The target is a dinitrogenase iron-molybdenum cofactor biosynthesis domain-containing protein from Candidatus Woesearchaeota.

Target sequence: MRIAIPIEEDKGKESIVCTHFGQTPSWAVYDTEKEELSIKRRESVHGGGGCAAVDEIMELKPDMIFVLGMGMGAVNKFDSLGVKVRSGDFHTVGEVLDNLENLSHLENACAGHDH

Starting antibody Fv, with heavy (HC) and light (LC) chains each numbered sequentially: VH: EVKLHQSGAELVNPGASVKISCKAPGYTSTGYVMEWVKQRPGHGLEWIGEILMSNGRTNYNEKFKDKATFTADTSSNTAYMQLSSLTSDDSAVYYCAKNGIKYWGQGTTVTVSS VL: DIELTQSPSSMYASLGERVTITCKASQDVFPFFNWFQQKPGKSPKTLIYHTKKLADGVPSRFSGSGSGQDYSLIISSLEFEDMGIYYCLQNWSIPVTFGGGTKLELK

Here is the predicted structure of the unmutated complex.
């Protein structure tokens, strides 16, 4: 299973999770079967933004993506592609990987934001 | 080791509501998900849903979306589940669980009088 | 929903025997797979989490293995206190789902 995490720069497990999914410069990809972490620099694309980021990350064949936040349009697109979208209060790659069981599911997360 | 403490057993009338509490240790970070599970003899275990303690985000099993309501009090590290419009089918043991259902509460027995 | 098919539903075993309980998921859930034990009148006790990680305070005679859709709980040498009901669960996809249980009884 492959887990993708948007990151600011490559510091291995100390890499800081990028708060802007569509603007991320790089991806951390963790393979749970091989127990291997790899870093992929994001290639430049015209237009940028959330839709382009979805297409780019799908080339890495993720089963799950972790984000600090994501718009529902992108969440729905990942759901239609069979990719699970997870979130939580974790800010480094290491924290996310150490807390995979503590992640919330974004695909049904609408009710918790009613104020 | 995490010890989750749940509120005590409830004997309630049909049509009433009940609110179950689940307290995590005070030293526990609030960036975790609390899970809720129902167990009845002959029906196995059923996941009711989850709440992200830090911001109150919830996910409900479709079967329970009109039955259960989750809330959280971050300052006391306590999660709550309210069950509404109780029927005999709601008589069960209810568990809270943490860390991907690794740590279990002791259970709260709810008995709905017939 | 991800279905978990747990086998056997019940079994008898002798003290010192190696016991294997299996669970098959309807899709890949690795490594988001736990095993827990429940004794009569008691709350569940997690034995294995993340497929193969031993929970704190659980004897080393318990082990877990699996990948993809196929998972196993192994008791290397059965002891009297190991009687009870064993369950698997997956927490990869919501709803979280559970196996039907395996009742382990002394022969």
């Amino acid at each position: 299973m492959r887990i993708a995490i948007p990151i600011e720069e490559d510091k291995g497990k100390e890499s800081i999770v990028c708060t802007h999914f569509g603007q991320t410069p790089s991806w951390a990809v963790y393979d749970t079967e091989k127990e291997e972490l790899s870093i992929k620099r994001r290639e430049s694309v015209h237009g940028g933004g959330g839709c382009a980021a979805v297409d780019e990350i799908m080339e890495l064949k993720p089963d799950m993506i972790f984000v600090l936040g994501m718009g529902m349009g992108a969440v729905n697109k990942f759901d239609s592609l069979g990719v699970k979208v997870r979130s939580g209060d974790f800010h480094t790659v290491g924290e996310v990987l150490d807390n995979l069981e503590n992640l919330s599911h974004l695909e049904n997360a609408c009710a918790g934001h009613d104020h | 080791e995490v010890k989750l403490h749940q509120s005590g057993a409830e004997l309630v009338n049909p049509g009433a509501s009940v609110k179950i509490s689940c307290k995590a240790p005070g030293y526990t970070s609030t960036g975790y998900v609390m899970e809720w599970v129902k167990q009845r003899p002959g029906h196995g275990l059923e996941w009711i849903g989850e709440i992200l303690m830090s911001n109150g985000r919830t996910n409900y099993n479709e079967k329970f979306k009109d039955k259960a309501t989750f809330t959280a009090d971050t300052s006391s590290n306590t999660a709550y589940m309210q069950l509404s419009s109780l029927t005999s089918d709601d008589s069960a043991v209810y568990y809270c669980a943490k860390n991907g259902i690794k740590y279990w509460g002791q259970g709260t027995t709810v008995t709905v009088s017939s | 929903d991800i279905e978990l098919t747990q086998s056997p539903s019940s079994m008898y075993a002798s003290l010192g025997e190696r016991v294997t309980i299996t669970c098959k998921a309807s899709q890949d859930v690795f490594p988001f797979f736990n095993w827990f034990q429940q004794k009569p009148g008691k709350s569940p006790k997690t034995l294995i989490y993340h497929t193969k990680k031993l929970a704190d305070g659980v004897p080393s005679r318990f082990s877990g293995s699996g990948s993809g859709q196929d998972y196993s709980l192994i008791i290397s040498s059965l002891e009297f206190e190991d009687m009870g009901i064993y369950y698997c669960l997956q927490n990869w996809s919501i709803p979280v789902t559970f196996g039907g249980g395996t009742k382990l009884e002394l022969k």

All structures and effects on binding described here are computed, and none has been tested by experiment.

The first step, HC R57K, replaces an arginine that hydrogen-bonds to target Ser104 and rests against Leu106. The variant is predicted to bind about as tightly as the starting design, which remains the running best. The lysine only grazes target Ser104 and His105, suggesting that the arginine's hydrogen bond contributes little.

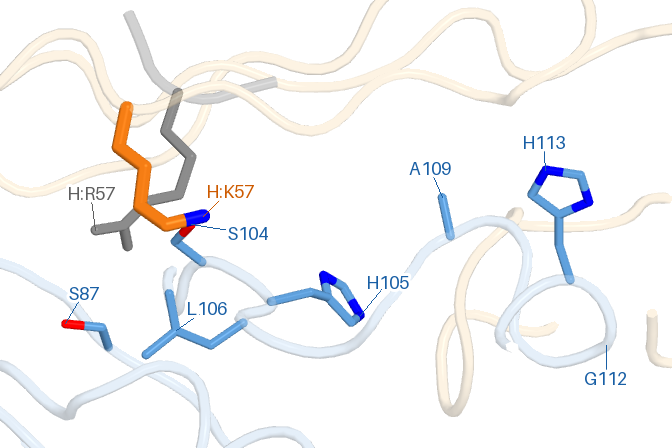
HC R57K near target Ser104, His105 and Leu106, with the old side chain in gray, the new one in orange and target residues in blue. Each close-up shows one of several predicted models, with close polar atoms joined by dashes; the text goes by what most predictions agree on, which may be fewer bonds.

HC G31N adds a side chain where glycine lies at the fringe of target Asp89, Phe90 and Asn102. Predicted affinity is essentially retained, and the mutation is set aside. The asparagine packs against target Asp89 and Phe90 and bonds to the Asp89 backbone, while HC Arg57 gains a bond to the target His105 backbone. These polar contacts may only repay the cost of displacing water.

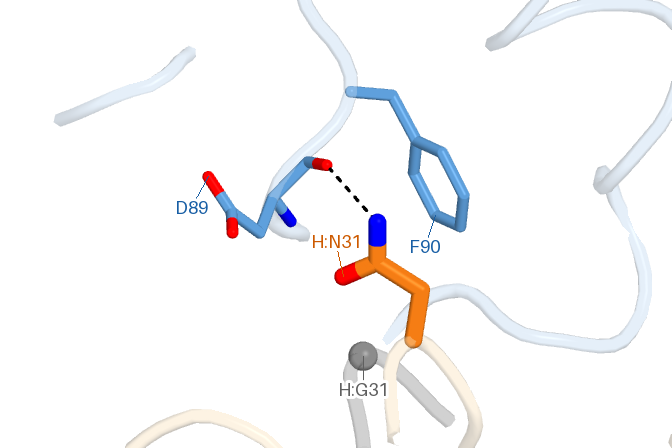
HC G31N beside target Asp89 and Phe90.

HC N59F and HC G100I alter two residues that hydrogen-bond to the target backbone, the asparagine at His105 and the glycine, through its own backbone, at Glu101. Relative to the running best, the pair greatly weakens the modelled association and is dropped. No reliable pose emerges. Phenylalanine cannot form the asparagine's bond, and isoleucine may crowd a close approach of backbones, but their effects cannot be separated.

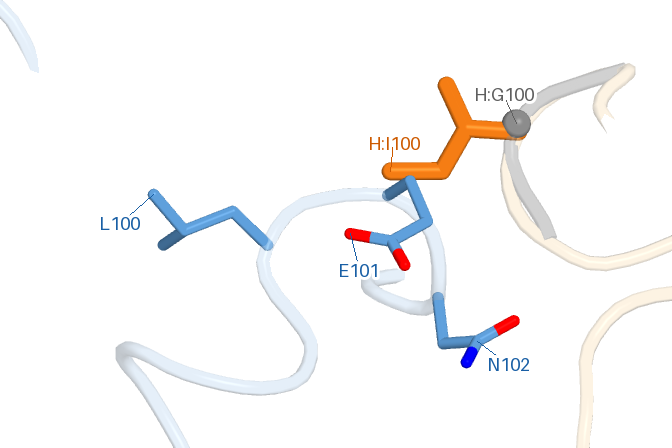
HC G100I laid onto the earlier design's pose, with target Leu100, Glu101 and Asn102.

The next step combines HC N99D, at a residue lightly touching target Glu101 and Asn102, with LC S93F, at a serine hydrogen-bonded to target Lys84. In short, worse binding is predicted, and neither is kept. The variant's placement is too uncertain to assign contacts. Repulsion between the aspartate and target Glu101 is one possible cause, and loss of the serine's bond is another.

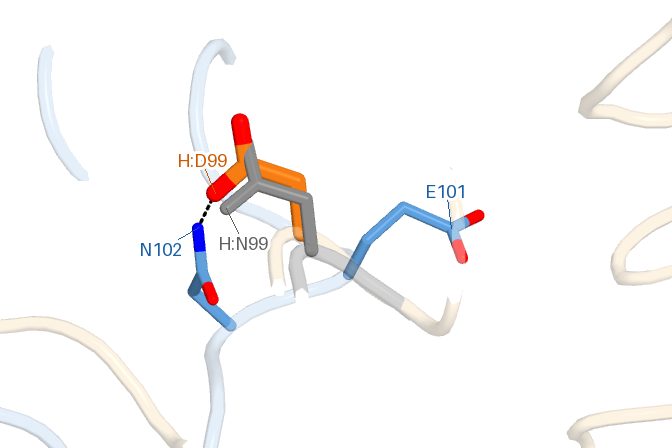
HC N99D near target Glu101 and Asn102.

HC S54A changes a serine that skims target Asp89, and HC G100R replaces the glycine bonded to the target Glu101 backbone. This binder is predicted to hold the target far more loosely and is discarded. It has no dependable pose. Both bulky replacements of HC Gly100 accompany large losses, which suggests a lack of room, although neither is tested alone.

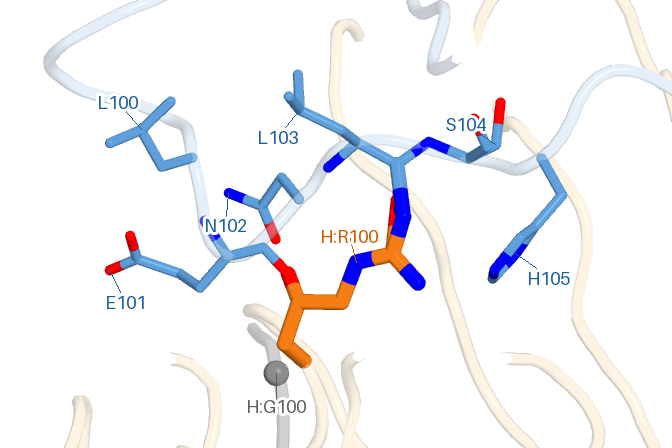
HC G100R alongside the target segment from Leu100 to His105.

HC G31K revisits the glycine bordering target Asp89, Phe90 and Asn102, while LC I94V shortens a side chain lying against target His105. Computed affinity improves, and the pair enters the running best. The lysine packs against target Asp89 and Phe90, and the valine against His105 and Ala109. HC Glu50 also settles against target His105 and HC Asn59 bonds to the target Glu107 backbone, though HC Val33 leaves target Asn102. A subtle reseating on this target loop may explain the gain, which could stem from either mutation.

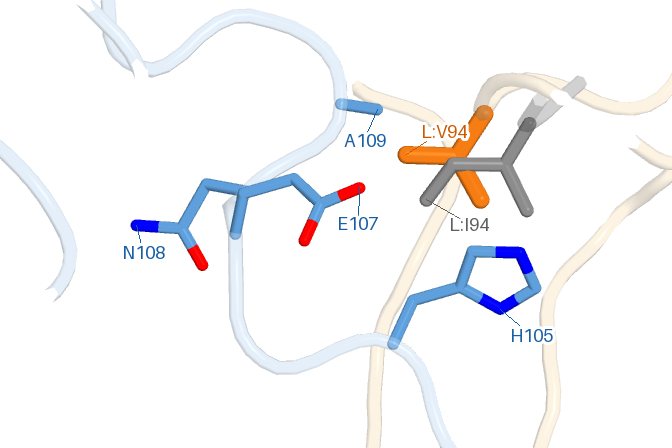
LC I94V with target His105, Glu107, Asn108 and Ala109.

HC N55S changes a CDR-H2 residue that makes no lasting contact with the target. It leaves the predicted association about where it was, so the asparagine stays. The serine finds no partner either, and exchanging small polar residues outside the contact surface probably matters little.

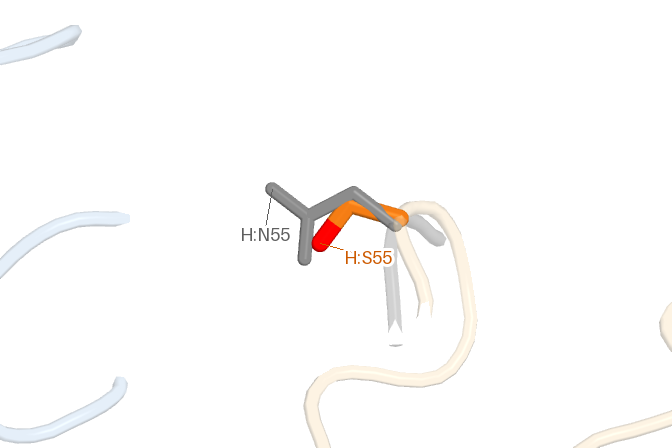
HC N55S, with no target residue close enough to be drawn.

HC K31F and HC R57A remove the lysine lying on target Asp89 and Phe90 and the arginine lying on target Leu106. The prediction is much worse binding, and the running best stands. The complex cannot be modelled with confidence, so contacts offer no explanation. An aromatic ring may suit the acidic Asp89 poorly, or alanine may be too short to cover Leu106.

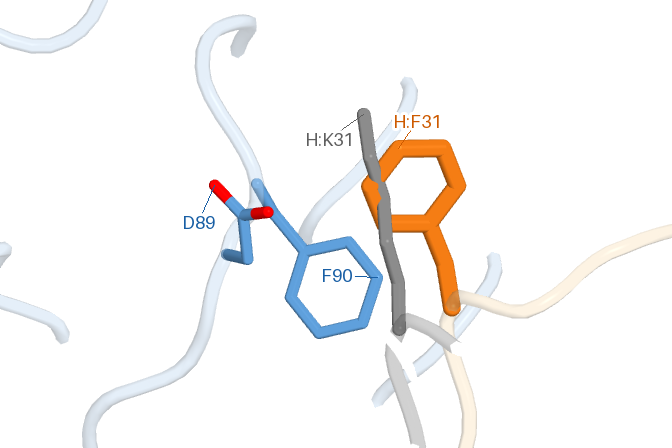
HC K31F beside target Asp89 and Phe90.

LC T51A, at a residue without a stable target contact, is paired with LC N91H, at one that brushes target His105. The variant is expected to bind more tightly and becomes the running best. The histidine packs against and hydrogen-bonds to target Glu101, and its backbone bonds to target His105. LC His50 also bonds to Glu101, whereas the alanine stays out of contact. A donor able to reach the carboxylate is a plausible explanation, although an indirect effect of the alanine is not excluded.

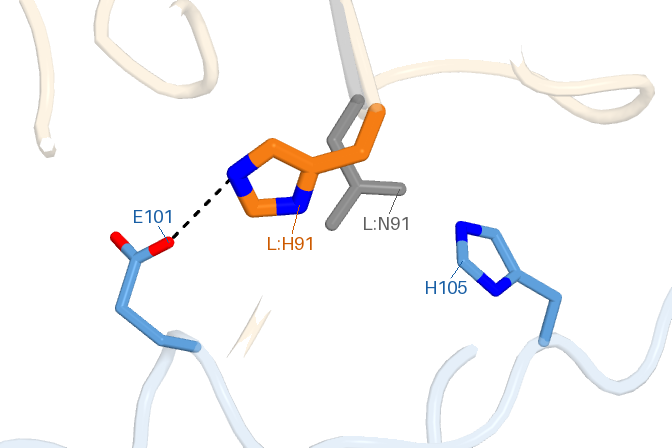
LC N91H with target Glu101 and His105.

LC W92S removes an indole that spans target Met1, Asp63, Met64 and Lys84, at a position whose backbone bonds to target Arg86. Predicted affinity diminishes, and the tryptophan is retained. The serine preserves the backbone bond and adds one to target Lys84, but LC Ser93 loses its own bond to that lysine. A relocated hydrogen bond apparently cannot replace broad packing over two methionines.

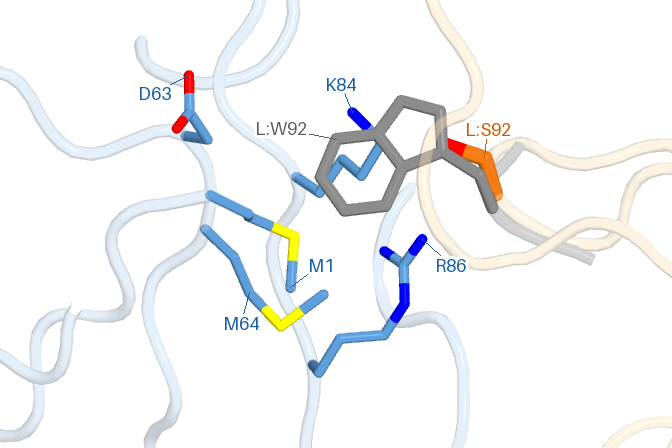
LC W92S among target Met1, Asp63, Met64, Lys84 and Arg86.

LC V94S places a hydroxyl where valine meets target His105, Glu107 and Ala109. Relative to the running best, it weakens the computed association and is not adopted. The serine contacts only His105, and HC Asn59 loses its bond to the target Glu107 backbone. A branched, nonpolar side chain probably helps to seat this stretch of the target.

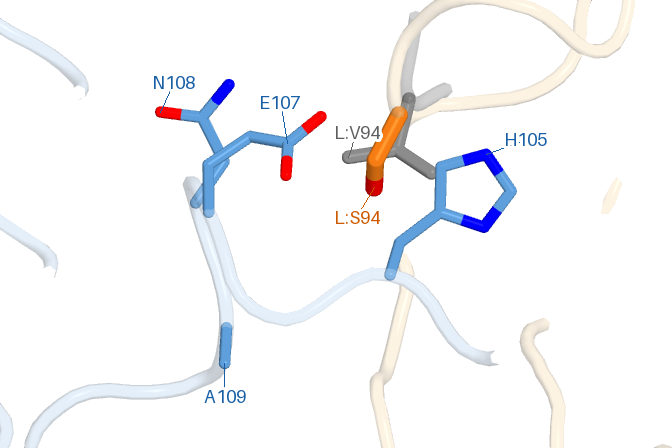
LC V94S near target His105, Glu107, Asn108 and Ala109.

HC L52S trims a leucine that now rests on target Gly88. Better binding is predicted, and the mutation is carried forward. The serine itself scarcely reaches target Ser104, but HC Lys31 gains a salt bridge to target Asp89 and a hydrogen bond to its backbone. HC Tyr32 also packs against target Asn102, while LC Phe32 parts from target Met1. Removing bulk seems to let CDR-H1 engage more closely, making the benefit indirect.

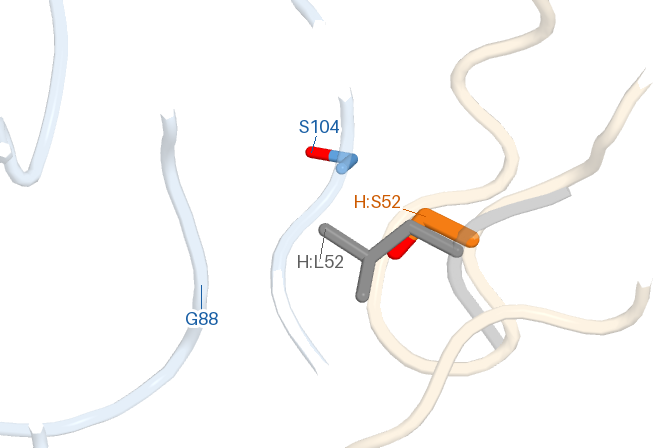
HC L52S with target Gly88 and Ser104.

HC V33I and HC R57N change residues that lie against target Ser104 and Leu106, respectively. The variant is modelled to bind much like the running best and is not pursued. The isoleucine shifts to target Asn102 and Leu103, and the asparagine has no steady partner. HC Tyr32 and HC Trp47 lose their packing on target Asn102 and Ala109, and HC Glu50 loses its bond to the target His105 backbone, so gains and losses may cancel.

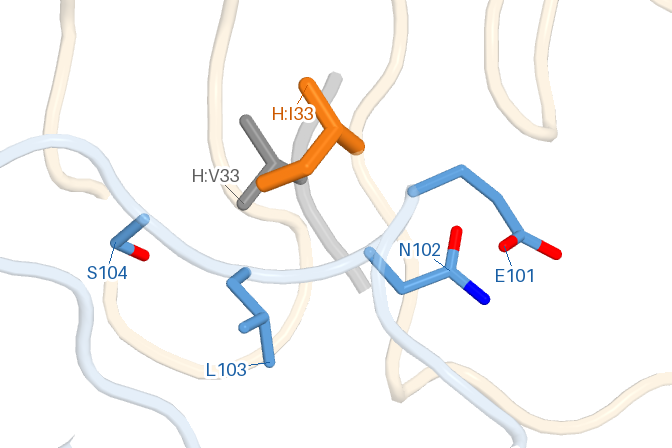
HC V33I alongside target Glu101, Asn102, Leu103 and Ser104.

HC R57L replaces the same arginine on target Leu106, together with HC K102R at a lysine lacking any persistent contact. Predicted affinity improves over the running best, and both are kept. The leucine touches target Ser104 and Leu106 only lightly, as the new arginine does target Glu101. Meanwhile, HC Trp47 leaves target Ala109, and HC Glu50 loses its packing and backbone contact with target His105. The contacts do not account for this gain.

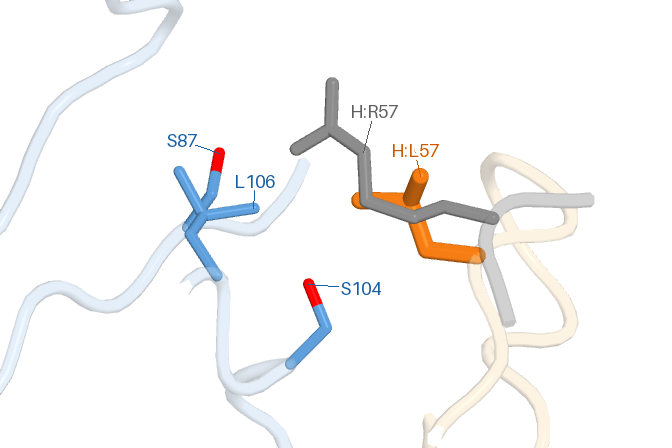
HC R57L near target Ser87, Ser104 and Leu106.

HC N99M exchanges an asparagine, now packed against target Glu101, for a longer nonpolar residue. It weakens the predicted association and is rejected. The methionine makes only glancing contact with target Glu101 and Asn102, and LC His91 loses its packing on Glu101, although HC Glu50 regains its packing on target His105. A compact, neutral, polar side chain seems better suited to the neighbourhood of the target's carboxylate.

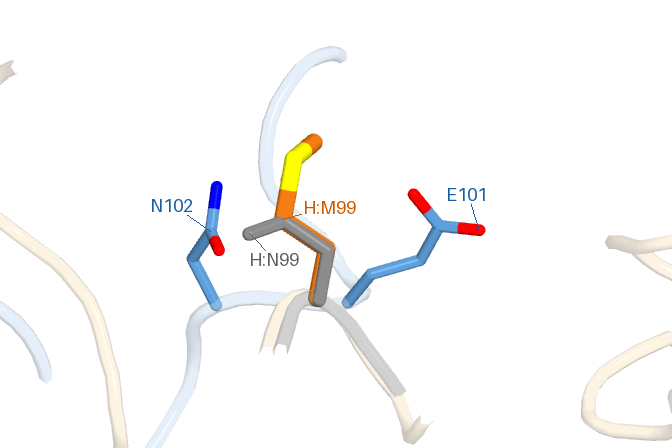
HC N99M beside target Glu101 and Asn102.

HC Y32R replaces the aromatic ring that lies against target Asn102. Far worse binding is expected, so the tyrosine remains. The arginine still contacts Asn102, and HC Glu50 and HC Asn59 gain contacts with target His105 and Glu107, but the salt bridge from HC Lys31 to target Asp89 disappears. A second positive charge may displace the adjacent lysine, though this hardly explains the full size of the loss.

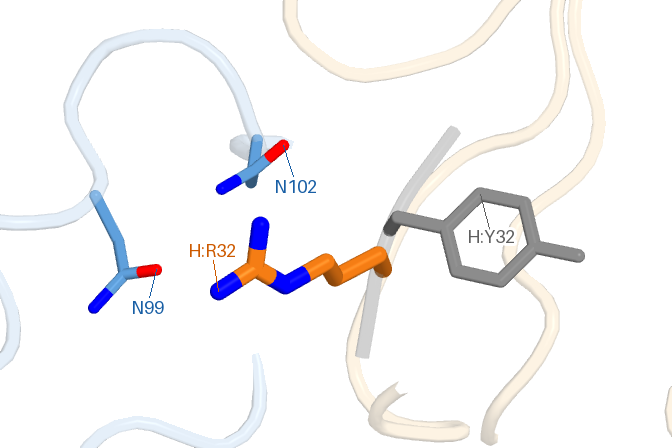
HC Y32R with target Asn99 and Asn102.

HC L57F enlarges the leucine at the edge of target Ser104 and Leu106, and LC H50Q replaces a histidine that no longer holds a steady contact. Computed affinity is about the same, and neither is taken up. The phenylalanine packs against target Leu106 and the glutamine against target Glu101, while LC His91 loses its packing there. Contact may simply be redistributed.

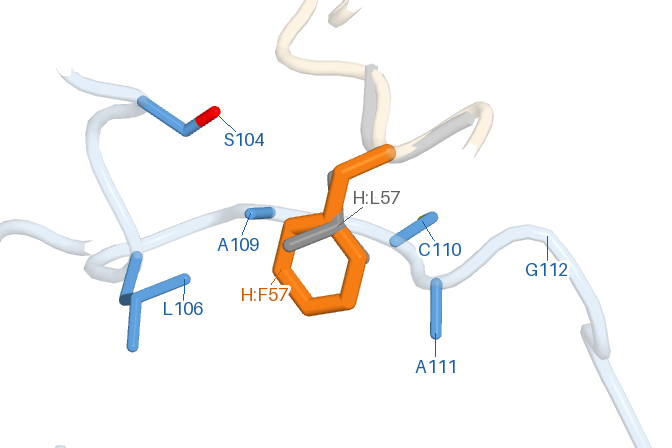
HC L57F near target Ser104, Leu106, Ala109 and Cys110.

LC P31V replaces a CDR-L1 proline resting on target Thr32. Relative to the running best, it strengthens the predicted association and is adopted. The valine has no stable target contact, and LC Asp28, LC Phe30 and LC His91 lose packing on target Met1, Glu33 and Glu101, respectively. In exchange, HC Glu50 packs against target His105 and bonds to its backbone, and HC Asn59 bonds to the target Glu107 backbone. Releasing the proline's constraint may let the binder trade peripheral contacts for a closer fit on this target loop.

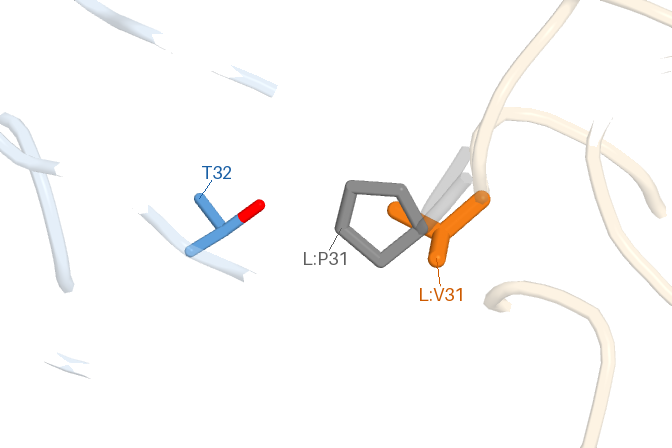
LC P31V beside target Thr32.

The best design overall carries HC G31K, L52S, R57L and K102R with LC P31V, T51A, N91H and I94V. It is predicted to bind far better than the starting design, and its interface is modelled with confidence.

Final sequence: VH: EVKLHQSGAELVNPGASVKISCKAPGYTSTKYVMEWVKQRPGHGLEWIGEISMSNGLTNYNEKFKDKATFTADTSSNTAYMQLSSLTSDDSAVYYCAKNGIRYWGQGTTVTVSS VL: DIELTQSPSSMYASLGERVTITCKASQDVFVFFNWFQQKPGKSPKTLIYHAKKLADGVPSRFSGSGSGQDYSLIISSLEFEDMGIYYCLQHWSVPVTFGGGTKLELK

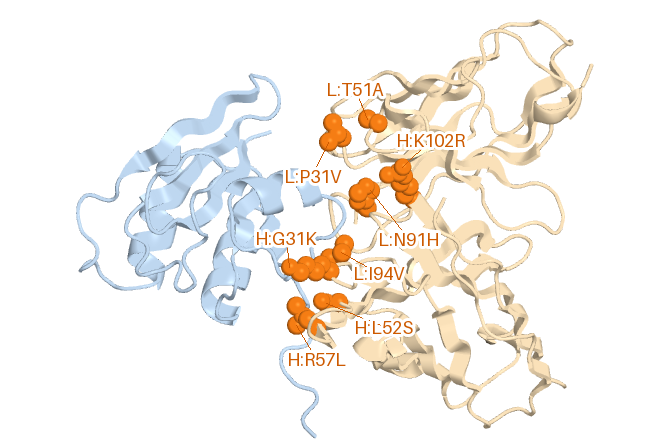
The whole final complex, with the target in pale blue, the binder in pale orange and side chains that differ from the start as orange spheres.

The predictions favor a binder that follows the target loop from Glu101 to Cys110 and hydrogen-bonds to its backbone, here through HC Glu50, Thr58, Asn59 and Gly100 and LC His91. Around these bonds, they favor a neutral amide at HC 99 against target Glu101, tyrosine at HC 32 against Asn102, and a small branched hydrophobe at LC 94 against His105. On one flank, LC Trp92 and LC Phe32 cover target Met1 and Met64 with aromatic surface. On the other, HC Lys31 pairs with target Asp89, apparently helped by a small residue at HC 52. Valine is preferred to proline at LC 31, while HC 55 and HC 57 tolerate some variation.

The predictions disfavor serine at LC 92 or LC 94, arginine at HC 32 and methionine at HC 99. Paired mutations also warn, less conclusively, against bulk at HC 100 and a negative charge at HC 99. Added contacts alone do not ensure better predicted binding, and a mutation that gives up a contact can help when other residues engage the target more closely as a result.